Designing a minibinder against a NadR/Ttd14 AAA domain-containing protein

The target is a NadR/Ttd14 AAA domain-containing protein from Pseudomonadota, possibly a single domain of it. The binder has 63 residues and three helices.

Target sequence: MAGGDDCLLKKKRSIAMNGRVVISGCSGGGKSTLLTELKTRGHTVVEEPGRRIIAEETARGGTALPWVNLAAFLHRAIELALSDHAAATALDGWVFFDRGLIDAASALEALTGEPVLRPLSATHRYHPKMFLAPPWPEIYVTDVDRKHGFDIAVAEYERLAKTYPALGYEMLPLPKTAVAARADFVLSSLIT

Starting binder: QFDEDNYWLMQMMMIRLAQKLAKKNGISLEEAQEKIQKLFQEWVKENPDATLEDFMRALEKFV

Folding the sequences together gives this model.
């Protein structure tokens, strides 16, 4: 019975290879709220590498912080993202990554010019569909002192929107809707 | 002054400023990054309560 056993093997292989889903995008676009909702629904969420590194370096008085040594910080972010990617291999079901390897490696490559992104991406794949939080002016803090922050957030989104497809991913912009509907969009997109 | 939610924007800003400085002054990207990092560290010492927007306004004058 080829259909039964072969179907189970394809199902297991597909889940094991592609259960790692990246959610990235611009700051202030509601990404953190979405990841909290997915966690509340019972899915595994991997916390952003940068936040974990900042907490660790601050506690030990270290210097691998974005405002102290950005290159060192980005090298640490890549190391942690690689560890997170490997650890997710043992998990069943969806594992949602609050940013990941591509985010950190593309930032380091932009900073240093060293072509690290393609080799790392080629050997460490995520689920082919990934999600980007677009710039969302209606929820972004909109006083005159925050204008430069929003322009940077737009540029961040535009860079990521080019980077992920160039690496073979299908980039799906998150709808500008309530968080429950955003989570529904993510989960329904993954089963089609 | 800088929190976990704003660090990603700050790193994007520093990368963009380094690229602009390298082009403007005809120096390597590595050399520009080092200069921007030094300016930021010095500015933070003098402005411990500053926000990301404060830093961006200050650095527009350098680049």
């Amino acid at each position: 019975m080829a259909g039964g056993d072969d179907c189970l093997l394809k199902k297991k292989r597909s889940i094991a290879m592609n259960g790692r889903v990246v959610i990235s995008g611009c700051s202030g676009g509601g990404k953190s709220t979405l990841l909290t909702e997915l966690k509340t629904r019972g899915h595994t969420v991997v916390e952003e590498p940068g936040r974990r590194i900042i907490a660790e370096e601050t506690a030990r008085g270290g210097t691998a912080l974005p405002w102290v040594n950005l290159a060192a910080f980005l090298h640490r972010a890549i190391e942690l993202a690689l560890s997170d990617h490997a650890a997710a291999t043992a998990l069943d079901g969806w594992v949602f990554f609050d940013r990941g390897l591509i985010d950190a490696a593309s930032a380091l490559e932009a900073l240093t010019g060293e072509p690290v992104l393609r080799p790392l991406s080629a050997t460490h794949r995520y689920h082919p569909k990934m999600f980007l939080a677009p710039p969302w002016p209606e929820i972004y803090v909109t006083d005159v002192d925050r204008k430069h922050g929003f322009d940077i957030a737009v540029a961040e989104y535009e860079r990521l929107a080019k980077t992920y497809p160039a690496l073979g991913y299908e980039m799906l912009p998150l709808p500008k809707t309530a968080v429950a509907a955003r989570a529904d969009f993510v989960l329904s997109s993954l089963i089609t | 002054q800088f929190d976990e939610d704003n660090y990603w924007l700050m790193q994007m800003m520093m990368i963009r400023l380094a690229q602009k400085l390298a082009k403007k002054n005809g120096i390597s990207l590595e050399e520009a990054q080092e200069k921007i990092q030094k300016l930021f560290q010095e500015w933070v010492k003098e402005n411990p309560d500053a926000t990301l927007e404060d830093f961006m306004r200050a650095l527009e004058k350098f680049v």

The site on the target spans helices and loops. It offers nonpolar side chains, including Trp67, Leu70, Leu111 and Ile152, alongside charged ones such as Glu48, Arg51, Arg99 and Glu156.

All structures and binding effects here are model predictions, so experiments might show something different. Each variant is compared with the parent, meaning the best design so far.

1. Binder tryptophan 8 changes to isoleucine. The tryptophan, in the first helix, touches target Arg99, Asp103 and Glu156, and hydrogen-bonds to Glu156. Relative to the parent, predicted binding improves, and the edit is kept. Ile8 retains the Arg99 contact, while binder Met12 and Met14 gain packing and binder Glu53 loses contacts. A smaller side chain may let the helix settle more snugly.

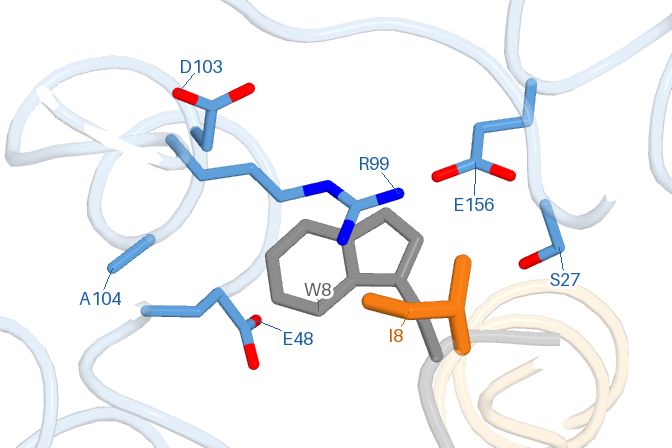
Binder tryptophan 8 (old side chain, gray) to isoleucine (new, orange), with target residues in blue, including Arg99, Asp103 and Glu156. Each close-up shows one of several predicted models, with close polar atoms joined by dashes; the discussion ignores those that don't recur across predictions.

2. Binder glutamate 53 changes to arginine. This third-helix glutamate has no stable target contact in the parent. When you put arginine there, predicted affinity holds about level, and the parent stays. Arg53 reaches target Asp143, while binder Gln41 loses its packing against target Val68, so gain and loss may cancel.

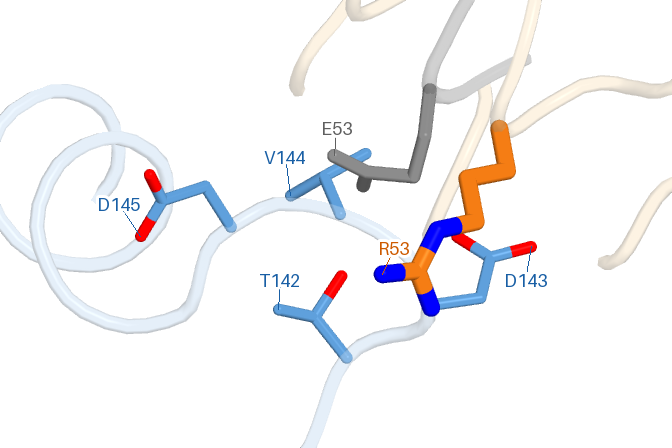
Glutamate 53 to arginine, with target Asp143, Val144 and Asp145.

3. The binder edits are leucine 9 to glutamate, glutamate 30 to aspartate and arginine 57 to alanine. Leu9 lies against target Ile152 and Ala153, Glu30 shares a backbone hydrogen bond with target Thr112, and Arg57 has no lasting contact. This variant's modelled engagement with the target intensifies, and all three edits carry forward. Glu9 hydrogen-bonds to target Tyr140 and forms a salt bridge with Arg146; contacts at the other two positions are unchanged. The new polar pairing is a plausible cause, though it is not tested alone.

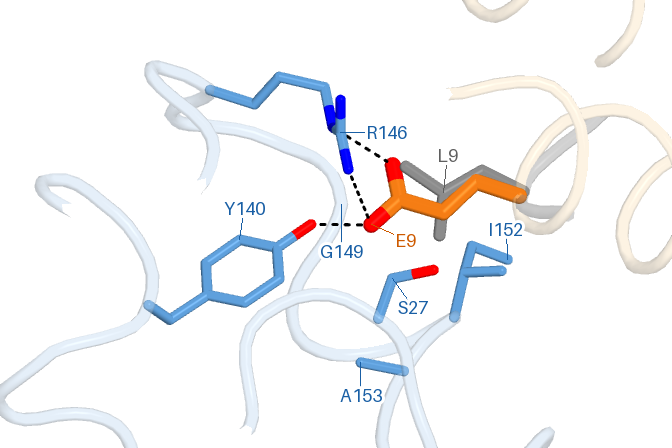
Leucine 9 to glutamate, with target Tyr140, Arg146, Ile152 and Ala153.

4. The binder is changed by aspartate 3 to proline and methionine 13 to aspartate. Asp3 grazes target Ile54 and Trp67, and Met13 rests on target Ile152. What follows for predicted binding is no net effect, so neither edit is kept. Pro3 makes no stable contact, and Asp13 hydrogen-bonds to target His148. Trading nonpolar packing for a polar bond, with mixed shifts elsewhere, seems to come out even.

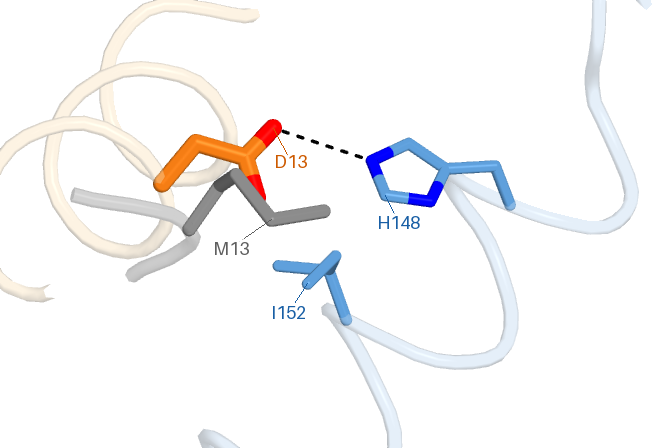
Methionine 13 to aspartate, with target His148 and Ile152.

5. Binder phenylalanine 2 changes to tyrosine, and isoleucine 15 to proline. Phe2 touches target Trp67, while Ile15 sits against target Ala107, Ala110 and Leu111. The prediction is that the pair greatly weakens binding, and it is dropped. Tyr2 still meets Trp67, but Pro15 loses Ala107, and binder Gln19 loses its hydrogen bond to Ala110. Proline lacks a backbone amide hydrogen and probably distorts the first helix, although the tyrosine may contribute.

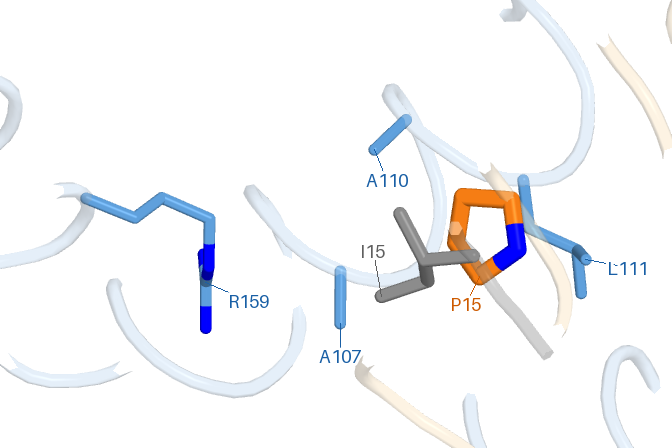
Isoleucine 15 to proline, with target Ala107, Ala110 and Leu111.

6. Binder isoleucine 15 changes to phenylalanine, at the same patch of target Ala107, Ala110 and Leu111. Against the parent, computed binding deteriorates sharply, and isoleucine stays. The variant cannot be placed reliably on the target, so its contacts are unknown. A reasonable inference is that the ring is too bulky for this patch.

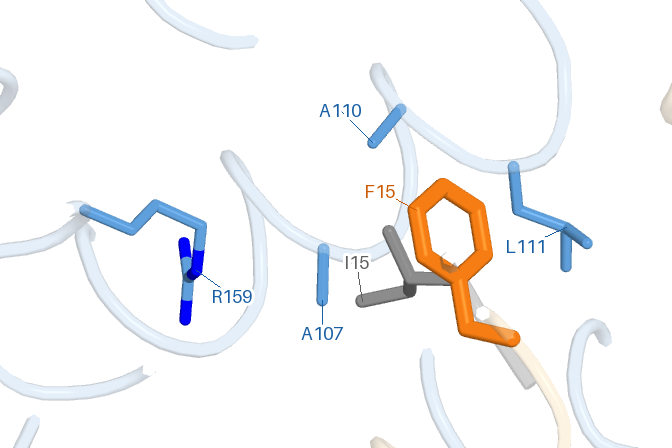
Isoleucine 15 to phenylalanine, with target Ala107, Ala110 and Leu111.

7. Binder aspartate 3 changes to asparagine, and glutamate 53 to arginine. Asp3 brushes target Ile54 and Trp67; in this parent, Glu53 skims target Asp145, Arg146 and Lys147. When you put both in, predicted affinity rises, making this the new parent. Asn3 only grazes Trp67, while Arg53 lies against target Val144 and forms a salt bridge with Asp145. That pairing may help, but the same arginine is neutral in variant 2, so the gain may depend on Asn3 or on the edits from variant 3.

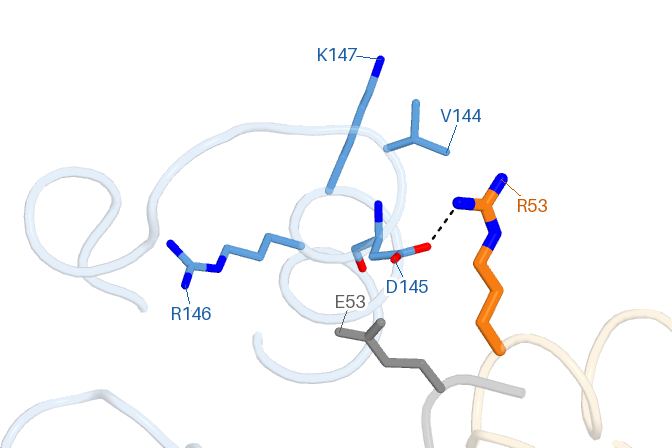
Glutamate 53 to arginine, with target Val144, Asp145, Arg146 and Lys147.

8. Binder leucine 29 changes to threonine. The leucine, in the second helix, covers target Thr112 and Gly113. The variant's engagement is expected to fade, and the edit is set aside. Thr29 touches target Leu111 instead, and the hydrogen bonds from binder Gln19 and Asp30 to the target backbone disappear. Leucine's longer nonpolar side chain may hold this edge of the interface in register.

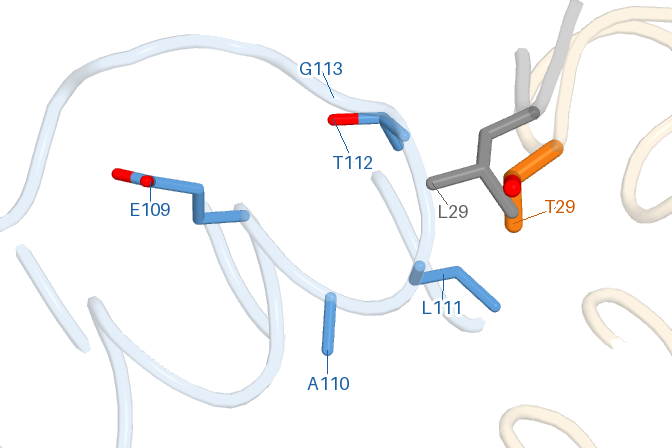
Leucine 29 to threonine, with target Leu111, Thr112 and Gly113.

9. The binder is changed by isoleucine 8 to lysine and glutamine 11 to leucine. Ile8 contacts target Arg99 and Glu156, and Gln11 contacts target Leu70. The predicted consequence is impaired binding, and the parent stands. Leu11 adds contacts with target Leu74 and Ala107, but Lys8 puts a positive charge beside Arg99. Repulsion is a likely cost, though the leucine may share responsibility.

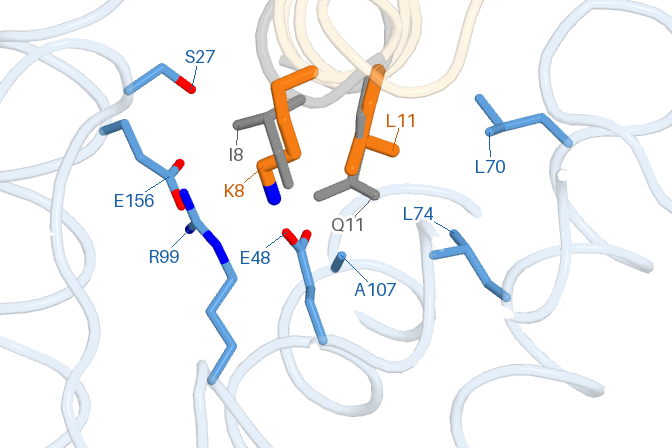
Isoleucine 8 to lysine and glutamine 11 to leucine, with target Leu70, Leu74, Arg99 and Ala107.

10. Binder glutamate 9 changes to glutamine, and isoleucine 15 to methionine. Glu9 now lies against target Ile152, and Ile15 against target Ala107, Ala110 and Leu111. The expectation is that these edits weaken binding severely, and both are discarded. Gln9 scarcely reaches Ile152, and Met15 loses Ala110. Either could matter, but the result fits a preference for isoleucine's compact, branched shape at position 15.

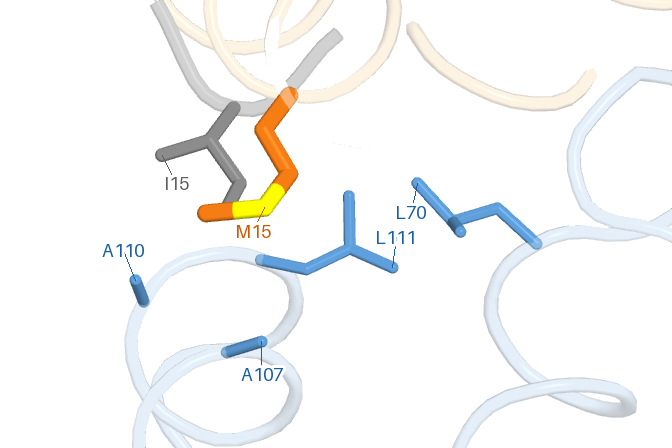
Isoleucine 15 to methionine, with target Leu70, Ala107, Ala110 and Leu111.

11. Binder methionine 10 changes to phenylalanine, and methionine 12 to leucine. Met10 touches target Pro66 and Trp67, while Met12 spans target Ile152, Ala155, Glu156 and Arg159. Compared with the parent, modelled binding improves, and both edits are kept. Phe10 has the same partners as before, and Leu12 keeps just Ile152, so the contacts alone do not explain the gain. Perhaps side chains less flexible than methionine give up less freedom on binding.

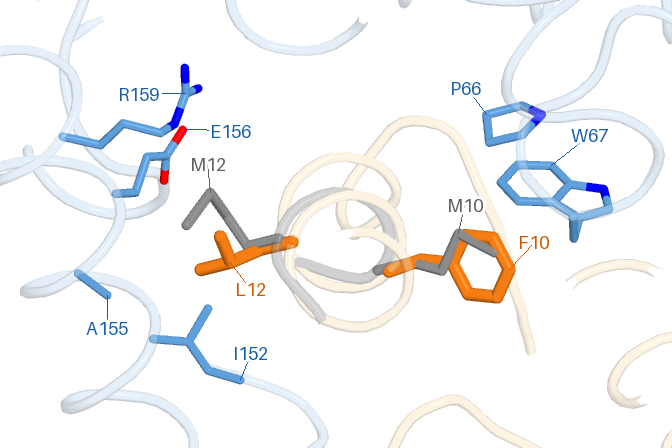
Methionine 10 to phenylalanine and methionine 12 to leucine, with target Pro66, Trp67, Ile152 and Glu156.

12. Binder asparagine 3 changes to aspartate, and tyrosine 7 to lysine. Asn3 lightly touches target Trp67. Tyr7 hydrogen-bonds to target Glu48 and nestles among Gly50, Ile54, Pro66, Trp67 and Phe73. When you make these edits, predicted affinity falls steeply, and neither is retained. No dependable bound arrangement emerges. Since earlier parents accommodate Asp3, losing the tyrosine's ring and hydroxyl is the likelier cause.

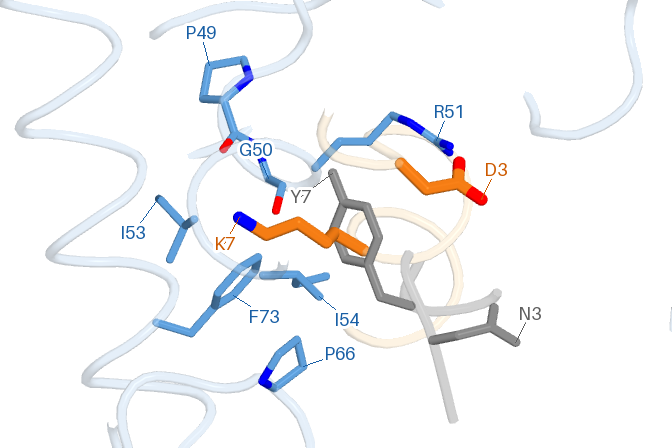
Tyrosine 7 to lysine and asparagine 3 to aspartate, laid onto the parent's pose, with target Gly50, Ile54, Pro66 and Phe73.

13. The binder edits are alanine 18 to threonine, phenylalanine 40 to alanine and glutamine 41 to isoleucine. Ala18 grazes target Leu111, Phe40 leans on target Trp67, and Gln41 hydrogen-bonds to that tryptophan's backbone. This variant's computed engagement fades, so the parent remains. Thr18 meets Leu111, but Ala40 loses Trp67, and the Ile41 side chain cannot hydrogen-bond. The looser hold on the Trp67 loop probably outweighs the contacts gained.

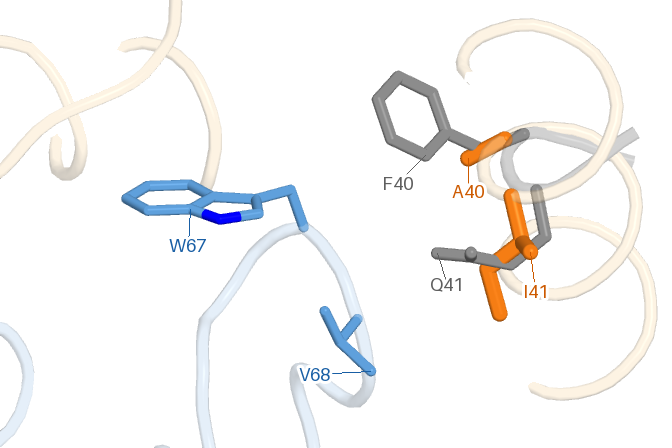
Phenylalanine 40 to alanine and glutamine 41 to isoleucine, with target Trp67 and Val68.

14. The binder is changed by glutamine 11 to methionine, methionine 13 to valine and valine 44 to isoleucine. Gln11 touches target Leu70, Met13 touches target Ile152, and Val44 has no regular target partner. Essentially no change in predicted binding follows, and the edits are not adopted. Met11 extends to target Leu74 and Ala107, Val13 nearly loses Ile152, and Ile44 still lacks a partner. Opposing effects may be balancing out.

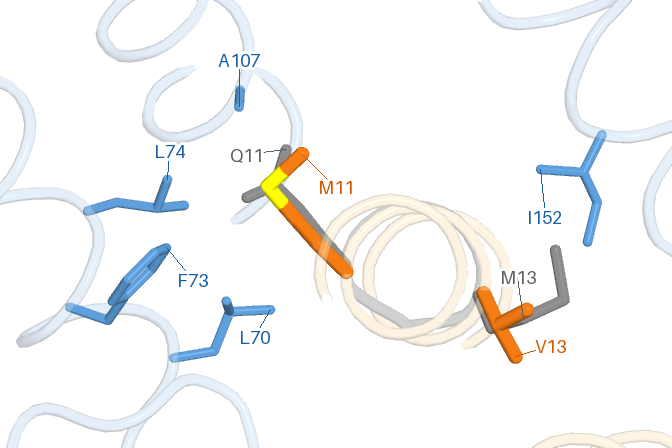
Glutamine 11 to methionine and methionine 13 to valine, with target Leu70, Leu74, Ala107 and Ile152.

15. Binder glutamine 11, which rests on target Leu70, changes to methionine alone. The prediction is that this weakens binding, and glutamine stays. Met11 keeps Leu70 and adds target Ala107, while target Glu156 exchanges binder Ile8 for Leu12. These contacts offer no clear explanation, but the comparison suggests that the companion edits in variant 14 offset a cost of methionine.

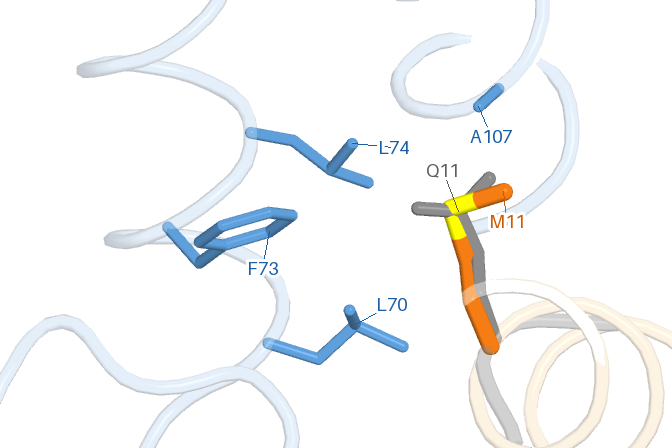
Glutamine 11 to methionine, with target Leu70, Phe73, Leu74 and Ala107.

16. Binder methionine 14 changes to phenylalanine, and glutamine 19 to histidine. Met14 contacts target Leu70, and Gln19 hydrogen-bonds to the backbone of target Ala110. Relative to the parent, predicted binding deteriorates greatly, and the pair is dropped. Phe14 adds target Leu111 and His19 preserves the hydrogen bond, while binder Gln33 loses target Thr112. So large a decline is not evident from the contacts; crowding by the rigid rings is one possibility.

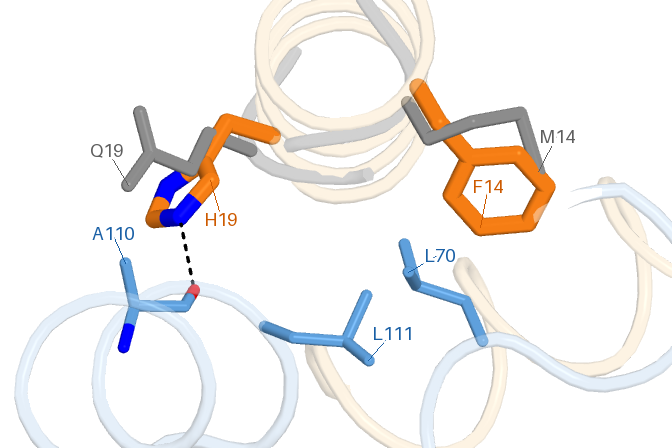
Methionine 14 to phenylalanine and glutamine 19 to histidine, with target Leu70, Ala110 and Leu111.

17. Binder methionine 14 changes to isoleucine, and leucine 52 to arginine. Met14 sits against target Leu70, and Leu52 against target Val144. When you introduce both, modelled affinity falls, and the parent is unchanged. Ile14 still meets Leu70, but Arg52 finds no stable partner and binder Met56 loses target Ile152. Poorer packing by the third helix may be responsible, though the edits are not separated.

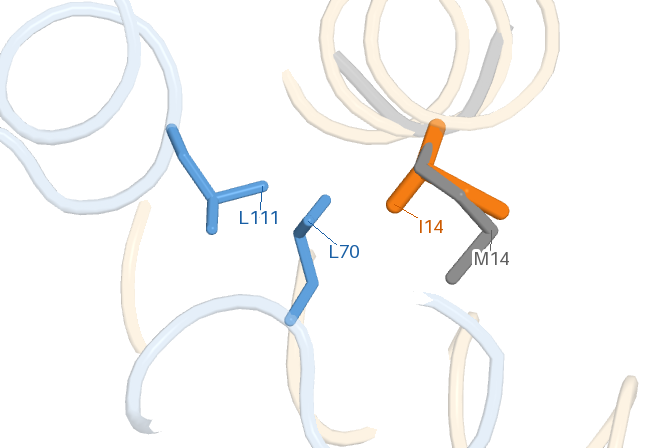
Methionine 14 to isoleucine, with target Leu70 and Leu111.

18. The binder edits are asparagine 3 to glutamine, glutamate 4 to methionine and glutamine 19 to serine. Asn3 brushes target Trp67; Glu4 touches target Arg51 and Ile54, with a backbone hydrogen bond to Arg51; and Gln19 bonds to target Ala110. The variant's engagement is predicted to fade drastically, and it is set aside. None of the new residues holds a contact, and binder Asp5 loses its salt bridge to Arg51. The binder's opening loop seems to let go, and serine is probably too short to reach Ala110.

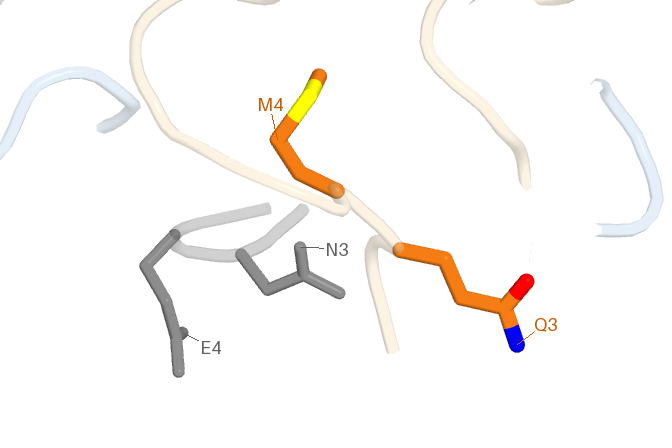
Glutamate 4 to methionine and asparagine 3 to glutamine, with the parent laid onto the new pose and no target residue near enough to draw.

The best design overall is variant 11, predicted to bind far better than the start. It carries aspartate 3 to asparagine, tryptophan 8 to isoleucine, leucine 9 to glutamate, methionine 10 to phenylalanine, methionine 12 to leucine, glutamate 30 to aspartate, glutamate 53 to arginine and arginine 57 to alanine.

Final binder: QFNEDNYIEFQLMMIRLAQKLAKKNGISLDEAQEKIQKLFQEWVKENPDATLRDFMAALEKFV

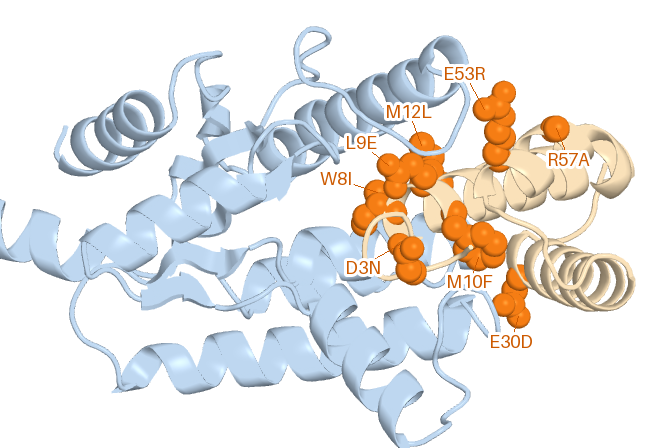
The final complex, with the target pale blue, the binder pale orange and the side chains that differ from the start as orange spheres.

The predictions favor an interface carried by the binder's first helix. They favor tyrosine at 7, joining aromatic packing with a hydrogen bond to target Glu48, and compact isoleucines at 8, beside target Arg99, and at 15, against target Ala107, Ala110 and Leu111. Binder Phe10 and Leu12 are favored as a pair, with Gln11, Met14 and Gln19 left in place. Support for binder Glu9 and Arg53 comes only from combined edits, and their salt bridges do not persist in the final model.

Around that helix, the predictions favor acidic binder residues at 4 and 5 near target Arg51, leucines at 29 and 52, and an aromatic ring at 40 with a hydrogen-bonding side chain at 41 for the target's Trp67 loop. They disfavor a bulky ring at 15 and, on evidence from combined edits, proline or methionine there, lysine at 7 or 8, and rings at 14 and 19 together. At this site, fit appears to matter more for predicted binding than reaching additional target residues.